Target, Ribonuclease VapC from Luteitalea: MTTPVHLDTSFLVRSVCPENVEAASLLEWLEQGRPVMISAMVWAEFLCGPLTDGQRTLAMQVVGEPVAVGGREAELAARLYNTSGRRRGSLADCLIAAAAIEGGAPLATADNSFARFADAGLLLA

Starting design, a minibinder of 63 residues: MSDYDYFEEIAREVIDFLRENPDVERLDVQELIEVLRENFGDLPSDDDIFILAVIYKLRIRRA

Predicted complex (target, then binder):
């Protein structure tokens, strides 16, 4: 059975550019048939960035339906925020981590700050 | 010139090429990128070649 992988925004942005190691990881997962998923928070942040038409099209094809932010995700995100220092501007990261934890999936990220959620159950890919 | 029209034109040409050469379905993405570069040169960007190769492989799996 193939466990899905969640991406944060940094990983998704880098994965649509072939020169980045994240693109190689994405290709490996796609070839293995491993589901690749994102939170709706990631999708929103990604679409706010400067994208070419090709990059947007690729991302839409790869990730499918983004995971909604529901009550369970919101409550877990608040716990992550409150137990990881209440860092200004970090609520989006907490929501992204919560989606991966609730989905039972590791998070792939280019942002080392997600390691701080390991004690709460976040696995890094 | 519209950047949207440019990508759409290149995508059509590349997809038509891939459909006319069905043996490429067996290639992995890296091999497919090499085939596309050999046949289209530098007209599509490196990023666009990568994007189209991945999209093609995804479409094959869904068909």
């Amino acid at each position: 059975m193939t466990t899905p992988v969640h991406l944060d925004t940094s990983f998704l942005v880098r994965s649509v550019c072939p020169e980045n190691v994240e693109a190689a990881s994405l290709l490996e997962w796609l070839e293995q048939g491993r589901p690749v998923m994102i939170s709706a928070m990631v999708w929103a942040e990604f679409l706010c960035g400067p994208l070419t038409d090709g990059q947007r099209t690729l991302a839409m094809q790869v990730v499918g339906e983004p995971v909604a932010v529901g009550g369970r995700e919101a409550e877990l995100a608040a716990r992550l925020y409150n137990t990881s220092g209440r860092r200004r501007g970090s609520l989006a990261d907490c929501l992204i981590a919560a989606a991966a934890i609730e989905g039972g999936a590791p998070l792939a990220t280019a942002d080392n700050s997600f390691a701080r959620f390991a004690d709460a159950g976040l696995l890094l890919a | 010139m519209s950047d949207y029209d440019y990508f759409e034109e290149i995508a059509r040409e590349v997809i038509d090429f891939l459909r006319e050469n069905p043996d490429v379905e067996r290639l992995d993405v890296q091999e497919l990128i090499e085939v596309l570069r050999e046949n289209f040169g530098d007209l599509p960007s490196d990023d666009d070649i990568f994007i189209l190769a991945v999209i093609y492989k995804l479409r094959i799996r869904r068909a």

Structures and outcomes alike are computed: they are presumably reasonable guesses from a structure prediction model, and nothing here has been measured.

## Step 1: position 30

What happens when Q30D puts an acid in helix 3 of the starting design, which serves as the first parent sequence?

Result: Q30D scores about level with the parent sequence, which stays as it was. Gln30 only grazes the target's Leu27, and Asp30 has no lasting contact at all. Elsewhere, the binder's Arg61 picks up the target's Glu31, while Phe50 loses Val16 and Leu58. The likely reason for the small effect is that this side chain had little contact to lose.

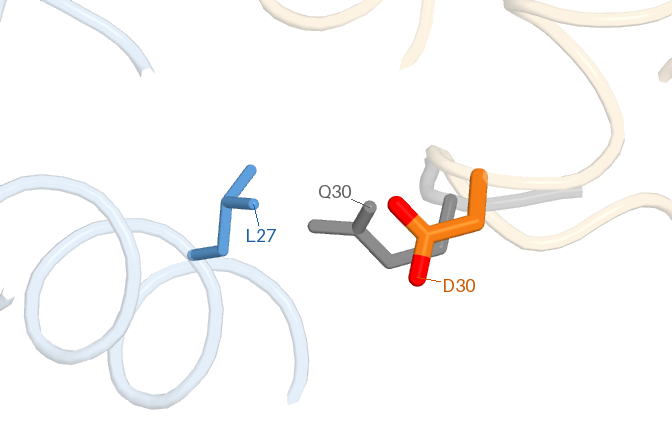
Close-up of Q30D, with the old side chain in gray, the new one in orange and the target's Leu27 in blue. Each close-up shows one of several predicted models, with close polar atoms joined by dashes; only those that persist from model to model count as bonds in the text.

## Step 2: position 58

Can helix 4 do without a side chain near its end, as L58G asks?

Result: no, L58G scores below the parent sequence and is not kept. In the parent, the binder's Leu58 rests against the target's Gln61 and Val62. With glycine, the model no longer places this part of the interface with confidence, so there are no new contacts to read. Glycine has no side chain to fill the space, which probably accounts for the drop.

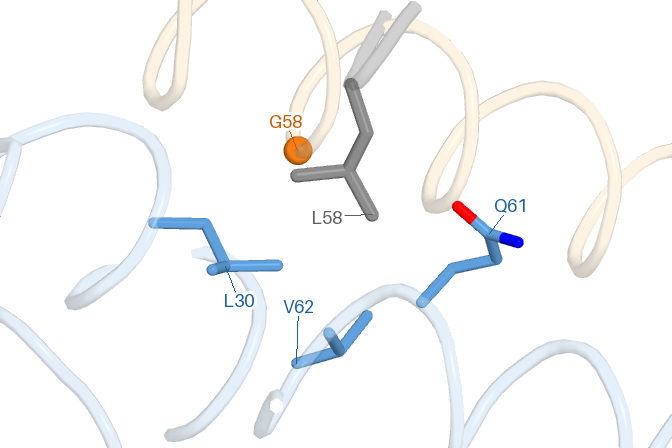
Close-up of L58G, with the target's Leu30, Gln61 and Val62.

## Step 3: position 62

Arg62 lies close to the end of helix 4. What does R62Y do, trading its charge for an aromatic ring?

Result: the design with R62Y scores about level with its parent, and the parent sequence is unchanged. Arg62 hydrogen-bonds to the target's Gln61, both to its backbone and to its side chain; Tyr62 makes no steady contact. Arg61 gains the target's Glu31, whereas Phe50 gives up Val16 and Ala23. Perhaps the new contact offsets the lost ones, but the contacts don't settle it.

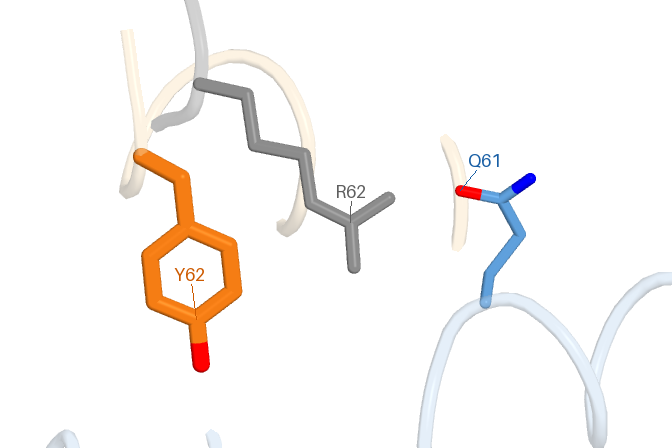
Close-up of R62Y, with the target's Gln61.

## Step 4: position 58 again

If glycine is one extreme, how does a small polar side chain do in the same place, with L58T?

Result: L58T also scores below the parent sequence, so Leu58 remains. The contacts at stake are again those with the target's Gln61 and Val62, and again the model gives no trustworthy placement for the new residue. Threonine is smaller and more polar than leucine. Taken with L58G, this suggests that the position needs nonpolar bulk.

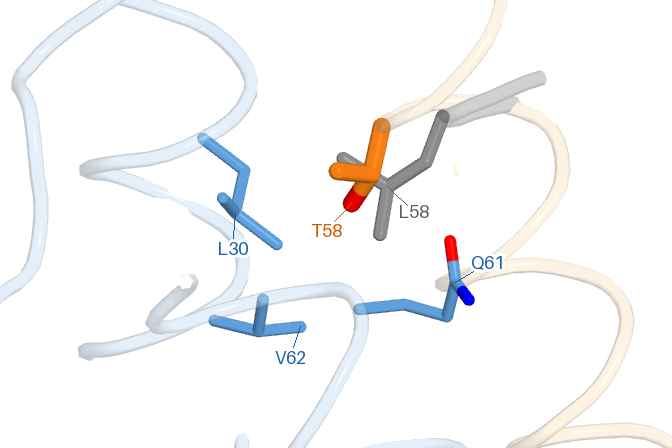
Close-up of L58T, with the target's Leu30, Gln61 and Val62.

## Step 5: positions 30 and 61

What if two substitutions arrive together, Q30M in helix 3 + R61A in helix 4?

Result: the pair scores about level with the parent sequence, which carries on without them. Gln30's slight touch on the target's Leu27 disappears, as does Arg61's hydrogen bond to the backbone of Leu30. Neither new side chain holds a steady contact, though the binder's Ile55 now reaches the target's Gln61. Because the two came together, their separate effects can't be told; as a pair, they cost little in the prediction.

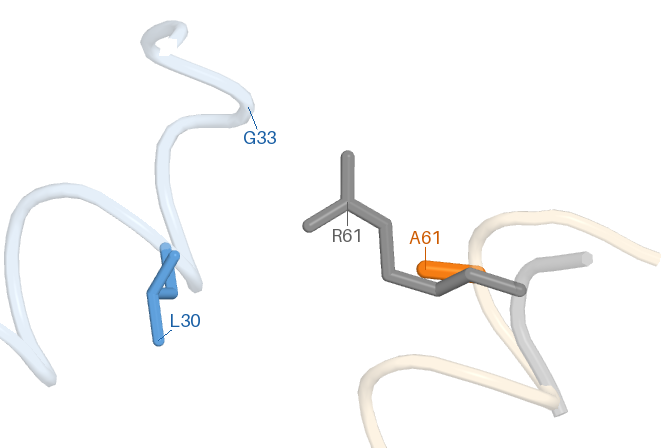
Close-up of R61A, with the target's Leu30 and Gly33.

## Step 6: position 50

Phe50 is in helix 4. What does F50D do by placing a negative charge there?

Result: F50D scores far below the parent sequence and is dropped. Phe50 touches more of the target than any other binder residue in the starting design: Val16, Pro18, Ala23, Leu27 and Leu58, all nonpolar. Asp50 has no confident placement. A charged side chain is a poor match for such greasy surroundings, which likely explains the size of the fall.

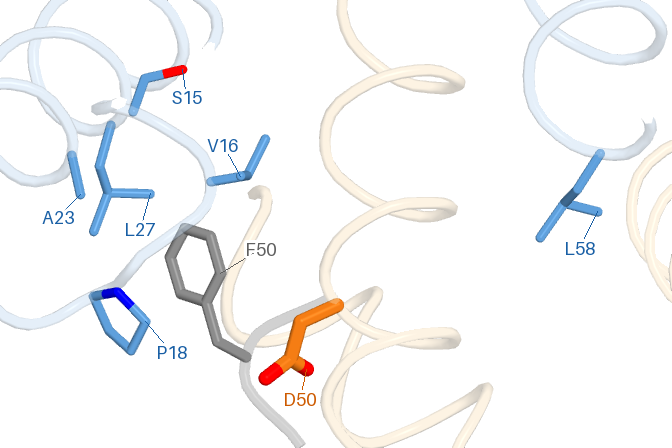
Close-up of F50D, with the target's Ser15, Val16, Pro18, Ala23, Leu27 and Leu58.

## Step 7: position 4

Does helix 1 need an aromatic residue near its start, or will Y4L serve?

Result: Y4L scores about level with the parent sequence, so Tyr4 stays. Both side chains lie against the target's Asp53, and with leucine the binder's own backbone also hydrogen-bonds to Asp53. Ile55 gains Gln61, while Phe50 loses Val16 and Ala23. The main contact at position 4 survives the exchange, a plausible reason for the even score.

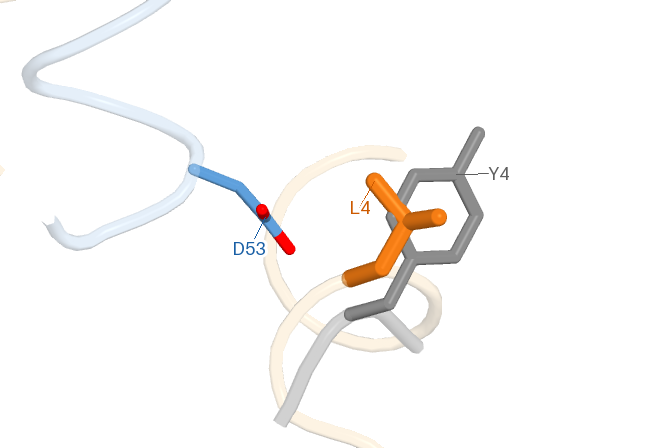
Close-up of Y4L, with the target's Asp53.

## Step 8: position 55

Ile55 sits mid-way along the contact face of helix 4. How does the design take I55Q, a polar replacement?

Result: it scores below the parent sequence, and Ile55 is retained. Ile55 packs against the target's Leu58, one nonpolar side chain on another. Gln55 can't be placed with confidence, so its contacts are unknown. Swapping a nonpolar group for a polar one beside a leucine probably weakens the predicted fit.

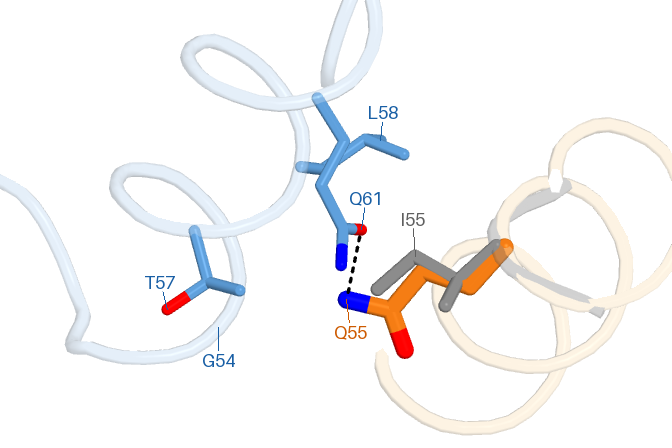
Close-up of I55Q, with the target's Gly54, Thr57, Leu58 and Gln61.

## Step 9: position 50 again

Is any nonpolar residue enough in place of Phe50? F50L puts the question.

Result: F50L scores below the parent sequence, though the fall is not described as large, as it was for F50D. Phe50 is kept. Its contacts with the target's Val16, Pro18, Ala23, Leu27 and Leu58 have no confident counterpart for Leu50. Leucine is nonpolar but smaller and not aromatic, so being greasy seems necessary here without being sufficient.

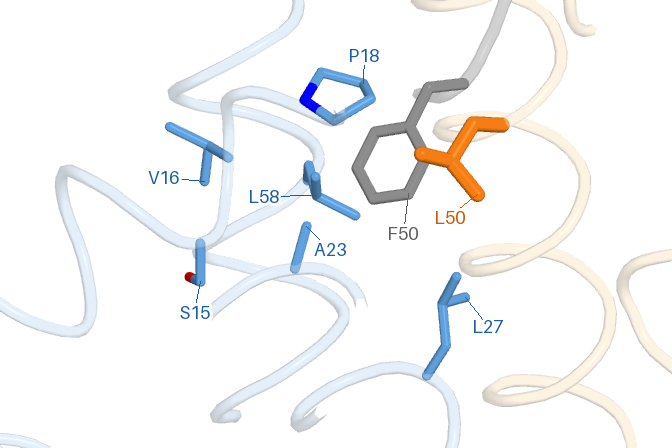
Close-up of F50L, with the target's Ser15, Val16, Pro18, Ala23, Leu27 and Leu58.

## Step 10: position 61

Near the end of helix 4, what follows from R61L, which replaces a charged side chain with a nonpolar one?

Result: R61L scores above the parent sequence and becomes part of it. Arg61's hydrogen bond to the backbone of the target's Leu30 is gone; Leu61 lies against Glu31 instead. Phe7 now also meets Asp53 and Thr57. On the other side, Asp47 loses Pro18, and Phe50 loses Val16 and Ala23. With gains and losses so mixed, the contacts don't clearly explain the improvement.

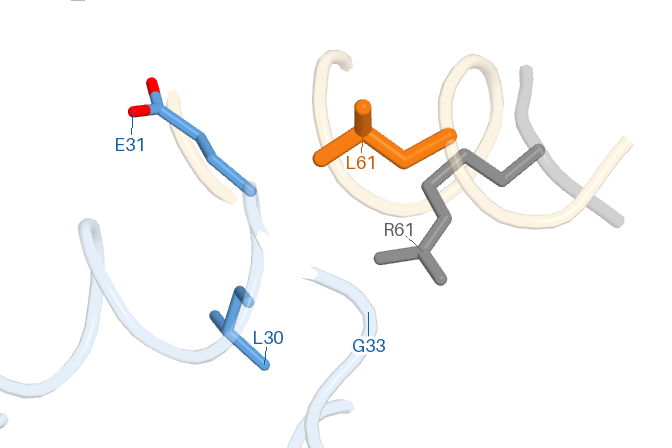
Close-up of R61L, with the target's Leu30, Glu31 and Gly33.

## Step 11: positions 7 and 62

What do two modest-looking substitutions do together, F7Y in helix 1 + R62K in helix 4?

Result: together they score far below the parent sequence, and neither is carried forward. Phe7 had been touching the target's Asp53, Gly54 and Thr57, and Arg62 had been hydrogen-bonding to the backbone of Gln61 and Val62. Neither replacement has a confident placement. Tyrosine adds a polar hydroxyl and lysine a different charged group, but this step can't say which of them does the harm.

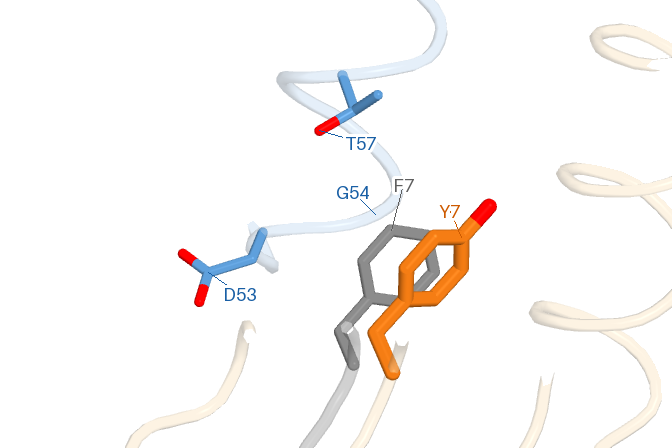
Close-up of F7Y, with the target's Asp53, Gly54 and Thr57.

## Step 12: position 4 again

Leucine has been tried at the start of helix 1. What about a small polar residue, Y4N?

Result: Y4N scores about level with the parent sequence, which keeps Tyr4. Asn4 still lies against the target's Asp53, as Tyr4 does, although Phe7 loses its contacts with Asp53 and Thr57. Aromatic, nonpolar and polar side chains all reach Asp53 here, so the position appears tolerant.

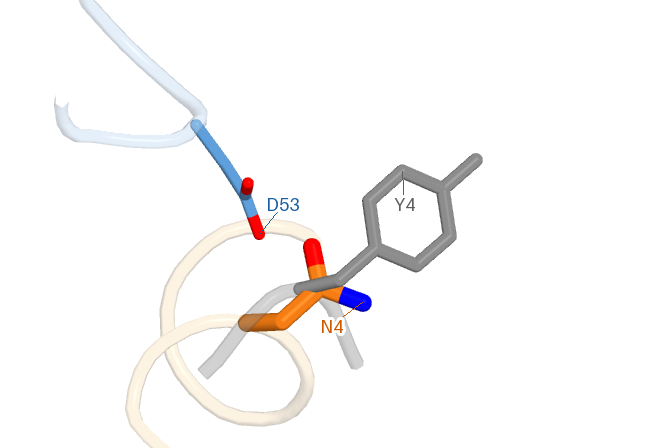
Close-up of Y4N, with the target's Asp53.

## Step 13: positions 51 and 61

Both of these lie in helix 4. What comes of I51S + L61V, which shrinks two nonpolar side chains at once?

Result: the pair scores below the parent sequence, so Ile51 and Leu61 remain. Ser51 gains a hydrogen bond to the backbone of the target's Gly54 and still touches Gly54 and Leu58, but it loses Gln55. Val61 makes only faint contact with Leu30 and Glu31. Phe50 gains Leu58 and Ile55 gains Thr57, evidently without making up the difference. Lost nonpolar bulk may be the cause, though the two shares can't be separated.

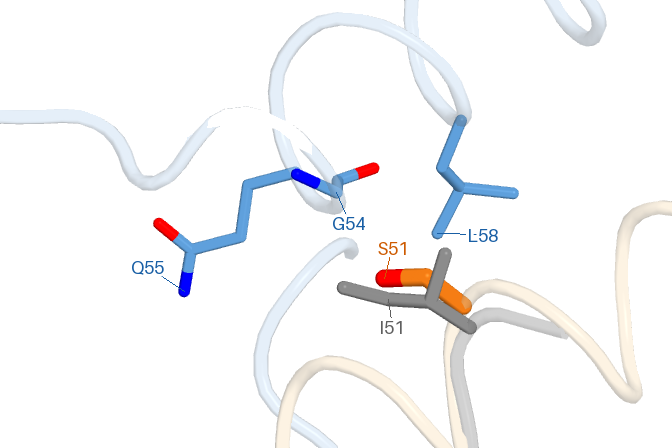
Close-up of I51S, with the target's Gly54, Gln55 and Leu58.

## Step 14: positions 50 and 51

Can helix 4 carry more aromatic bulk at two neighboring positions, with F50W + I51F?

Result: this pair scores below the parent sequence and is set aside. In the current parent, Phe50 touches only Pro18 of the target. Trp50 reaches Val16, Pro18 and Ala23 and hydrogen-bonds to the backbone of Ser15. Phe51 gives up Gly54 but meets Val16, Phe46, Gln55 and Leu58. The binder also sits differently on the target. More contacts with a lower score is a result the contacts alone don't explain.

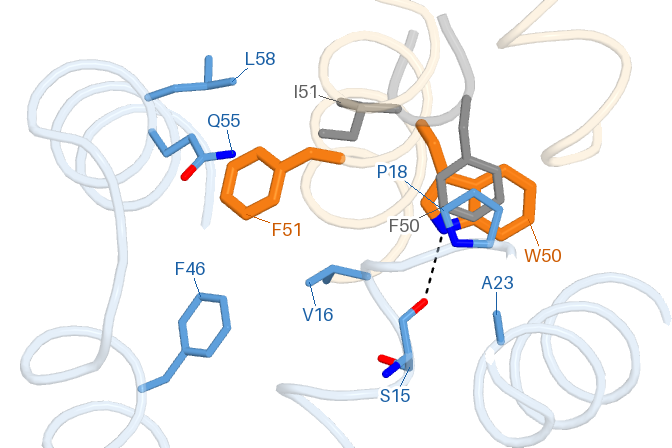
Close-up of F50W and I51F, with the target's Ser15, Val16, Pro18, Ala23, Phe46, Gln55 and Leu58.

## Step 15: position 50 alone

What does F50W do when Ile51 is left in place?

Result: F50W scores far above the parent sequence and joins it. Trp50 packs against the target's Val16, Pro18, Ala23 and Leu58, where Phe50 had only Pro18. Asp47 regains Pro18, and Ile55 adds Thr57. A larger aromatic side chain probably fills this nonpolar patch better. Set beside the previous step, the result also points to I51F as what pulled the pair down.

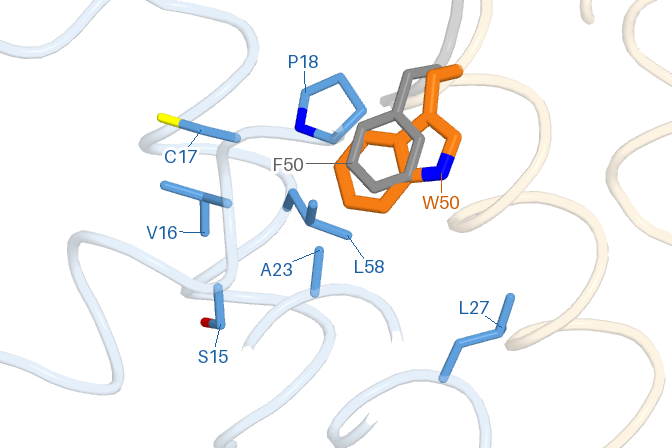
Close-up of F50W, with the target's Ser15, Val16, Cys17, Pro18, Ala23, Leu27 and Leu58.

## Step 16: position 7

Does helix 1 need the ring of Phe7, or only something nonpolar, as in F7L?

Result: F7L scores below the parent sequence, and Phe7 stays. Phe7 covers the target's Asp53 and Gly54; Leu7 keeps Asp53 alone. Ile55 loses Thr57 as well. Leucine is smaller and lacks the aromatic ring, which may be why it covers less of the target.

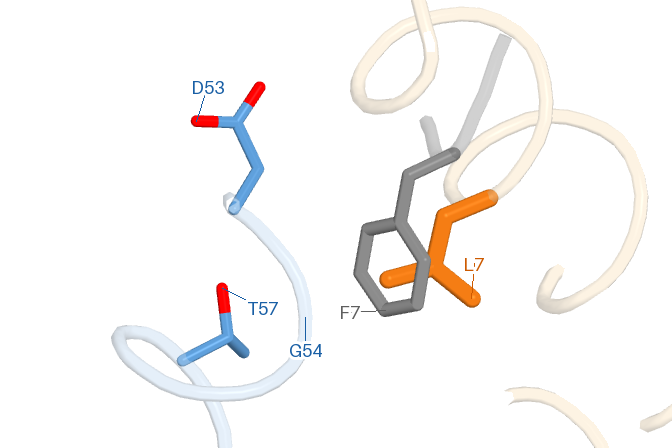
Close-up of F7L, with the target's Asp53, Gly54 and Thr57.

## Step 17: positions 5 and 57

Two residues without steady target contacts change together: D5T in helix 1 + K57R in helix 4. What follows?

Result: the pair scores above the parent sequence, and both substitutions are carried forward. Arg57 forms a salt bridge with the target's Glu31, where Lys57 had no steady contact. Thr5 just brushes Asp53, and Val29 loses Leu27. Opposite charges meeting at Glu31 are a likely source of the gain, but removing the negative charge of Asp5 near Asp53 could also contribute.

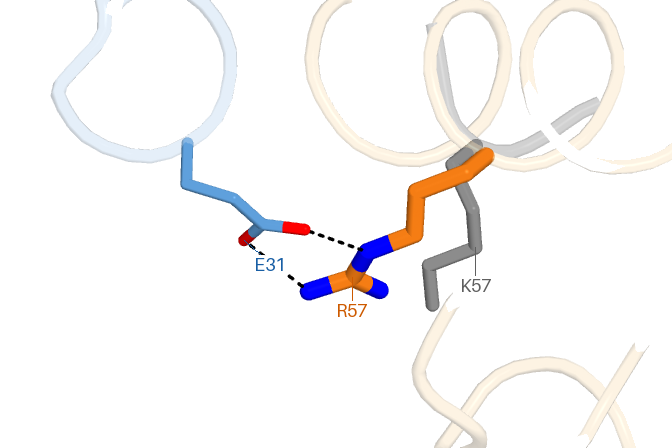
Close-up of K57R, with the target's Glu31.

## Step 18: position 57 alone

How much rests on the new arginine? R57A removes it and leaves Thr5 in place.

Result: R57A scores below the parent sequence, so Arg57 stays. Its salt bridge with the target's Glu31 vanishes, Ala57 makes no steady contact, and Leu61 also loses Glu31. The loss of a paired charge fits the drop. This supports a role for Arg57, while the share of Thr5 remains untested.

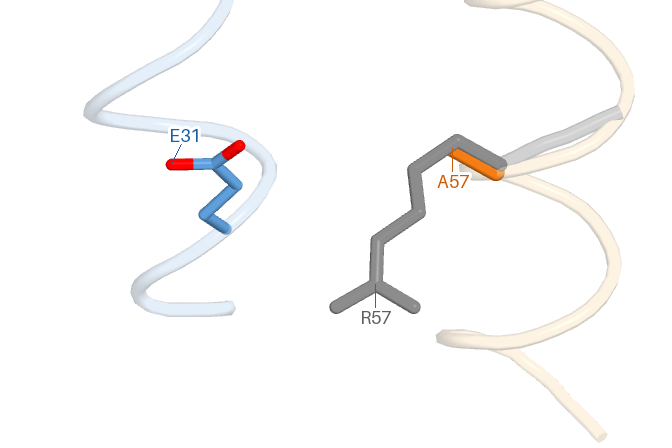
Close-up of R57A, with the target's Glu31.

The best design overall is the parent sequence as it now stands, with R61L, F50W, D5T and K57R, and it scores far above the starting design: MSDYTYFEEIAREVIDFLRENPDVERLDVQELIEVLRENFGDLPSDDDIWILAVIYRLRILRA

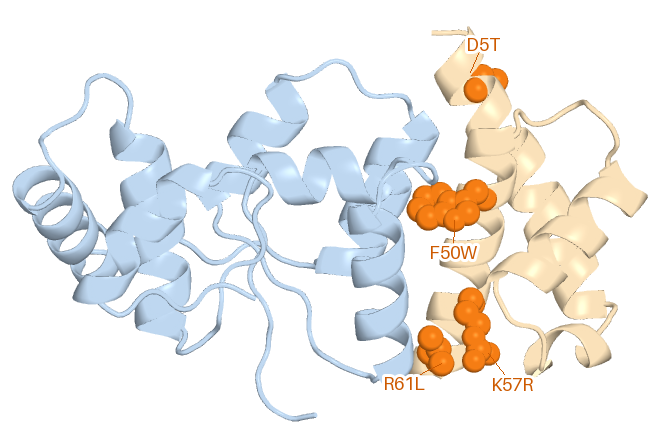
The whole final complex, with the target in pale blue, the binder in pale orange and the side chains that differ from the start as orange spheres.

## What this target wants from a binder

The predictions favor a large aromatic residue at position 50, facing the target's nonpolar Val16, Pro18, Ala23 and Leu58. Tryptophan does best there, phenylalanine comes next, leucine falls short, and aspartate is the one to avoid most.

Around it, helix 4 should stay nonpolar. Leucine at 58 is favored over glycine or threonine, and isoleucine at 55 over glutamine. Isoleucine also looks right at 51: phenylalanine there appears harmful beside Trp50, while the case against serine is less sure because L61V came with it. At 61, leucine improves on arginine; valine was tried only alongside I51S.

In helix 1, phenylalanine suits position 7 better than leucine does. Tyrosine there is doubtful, since it was tested only together with R62K. Position 4 is forgiving.

The target's Glu31 invites a positive charge, and arginine at 57 is predicted to supply it. Positions 30 and 62 look less demanding: Q30D and R62Y each changed little in the starting design, although neither was retried in the final one.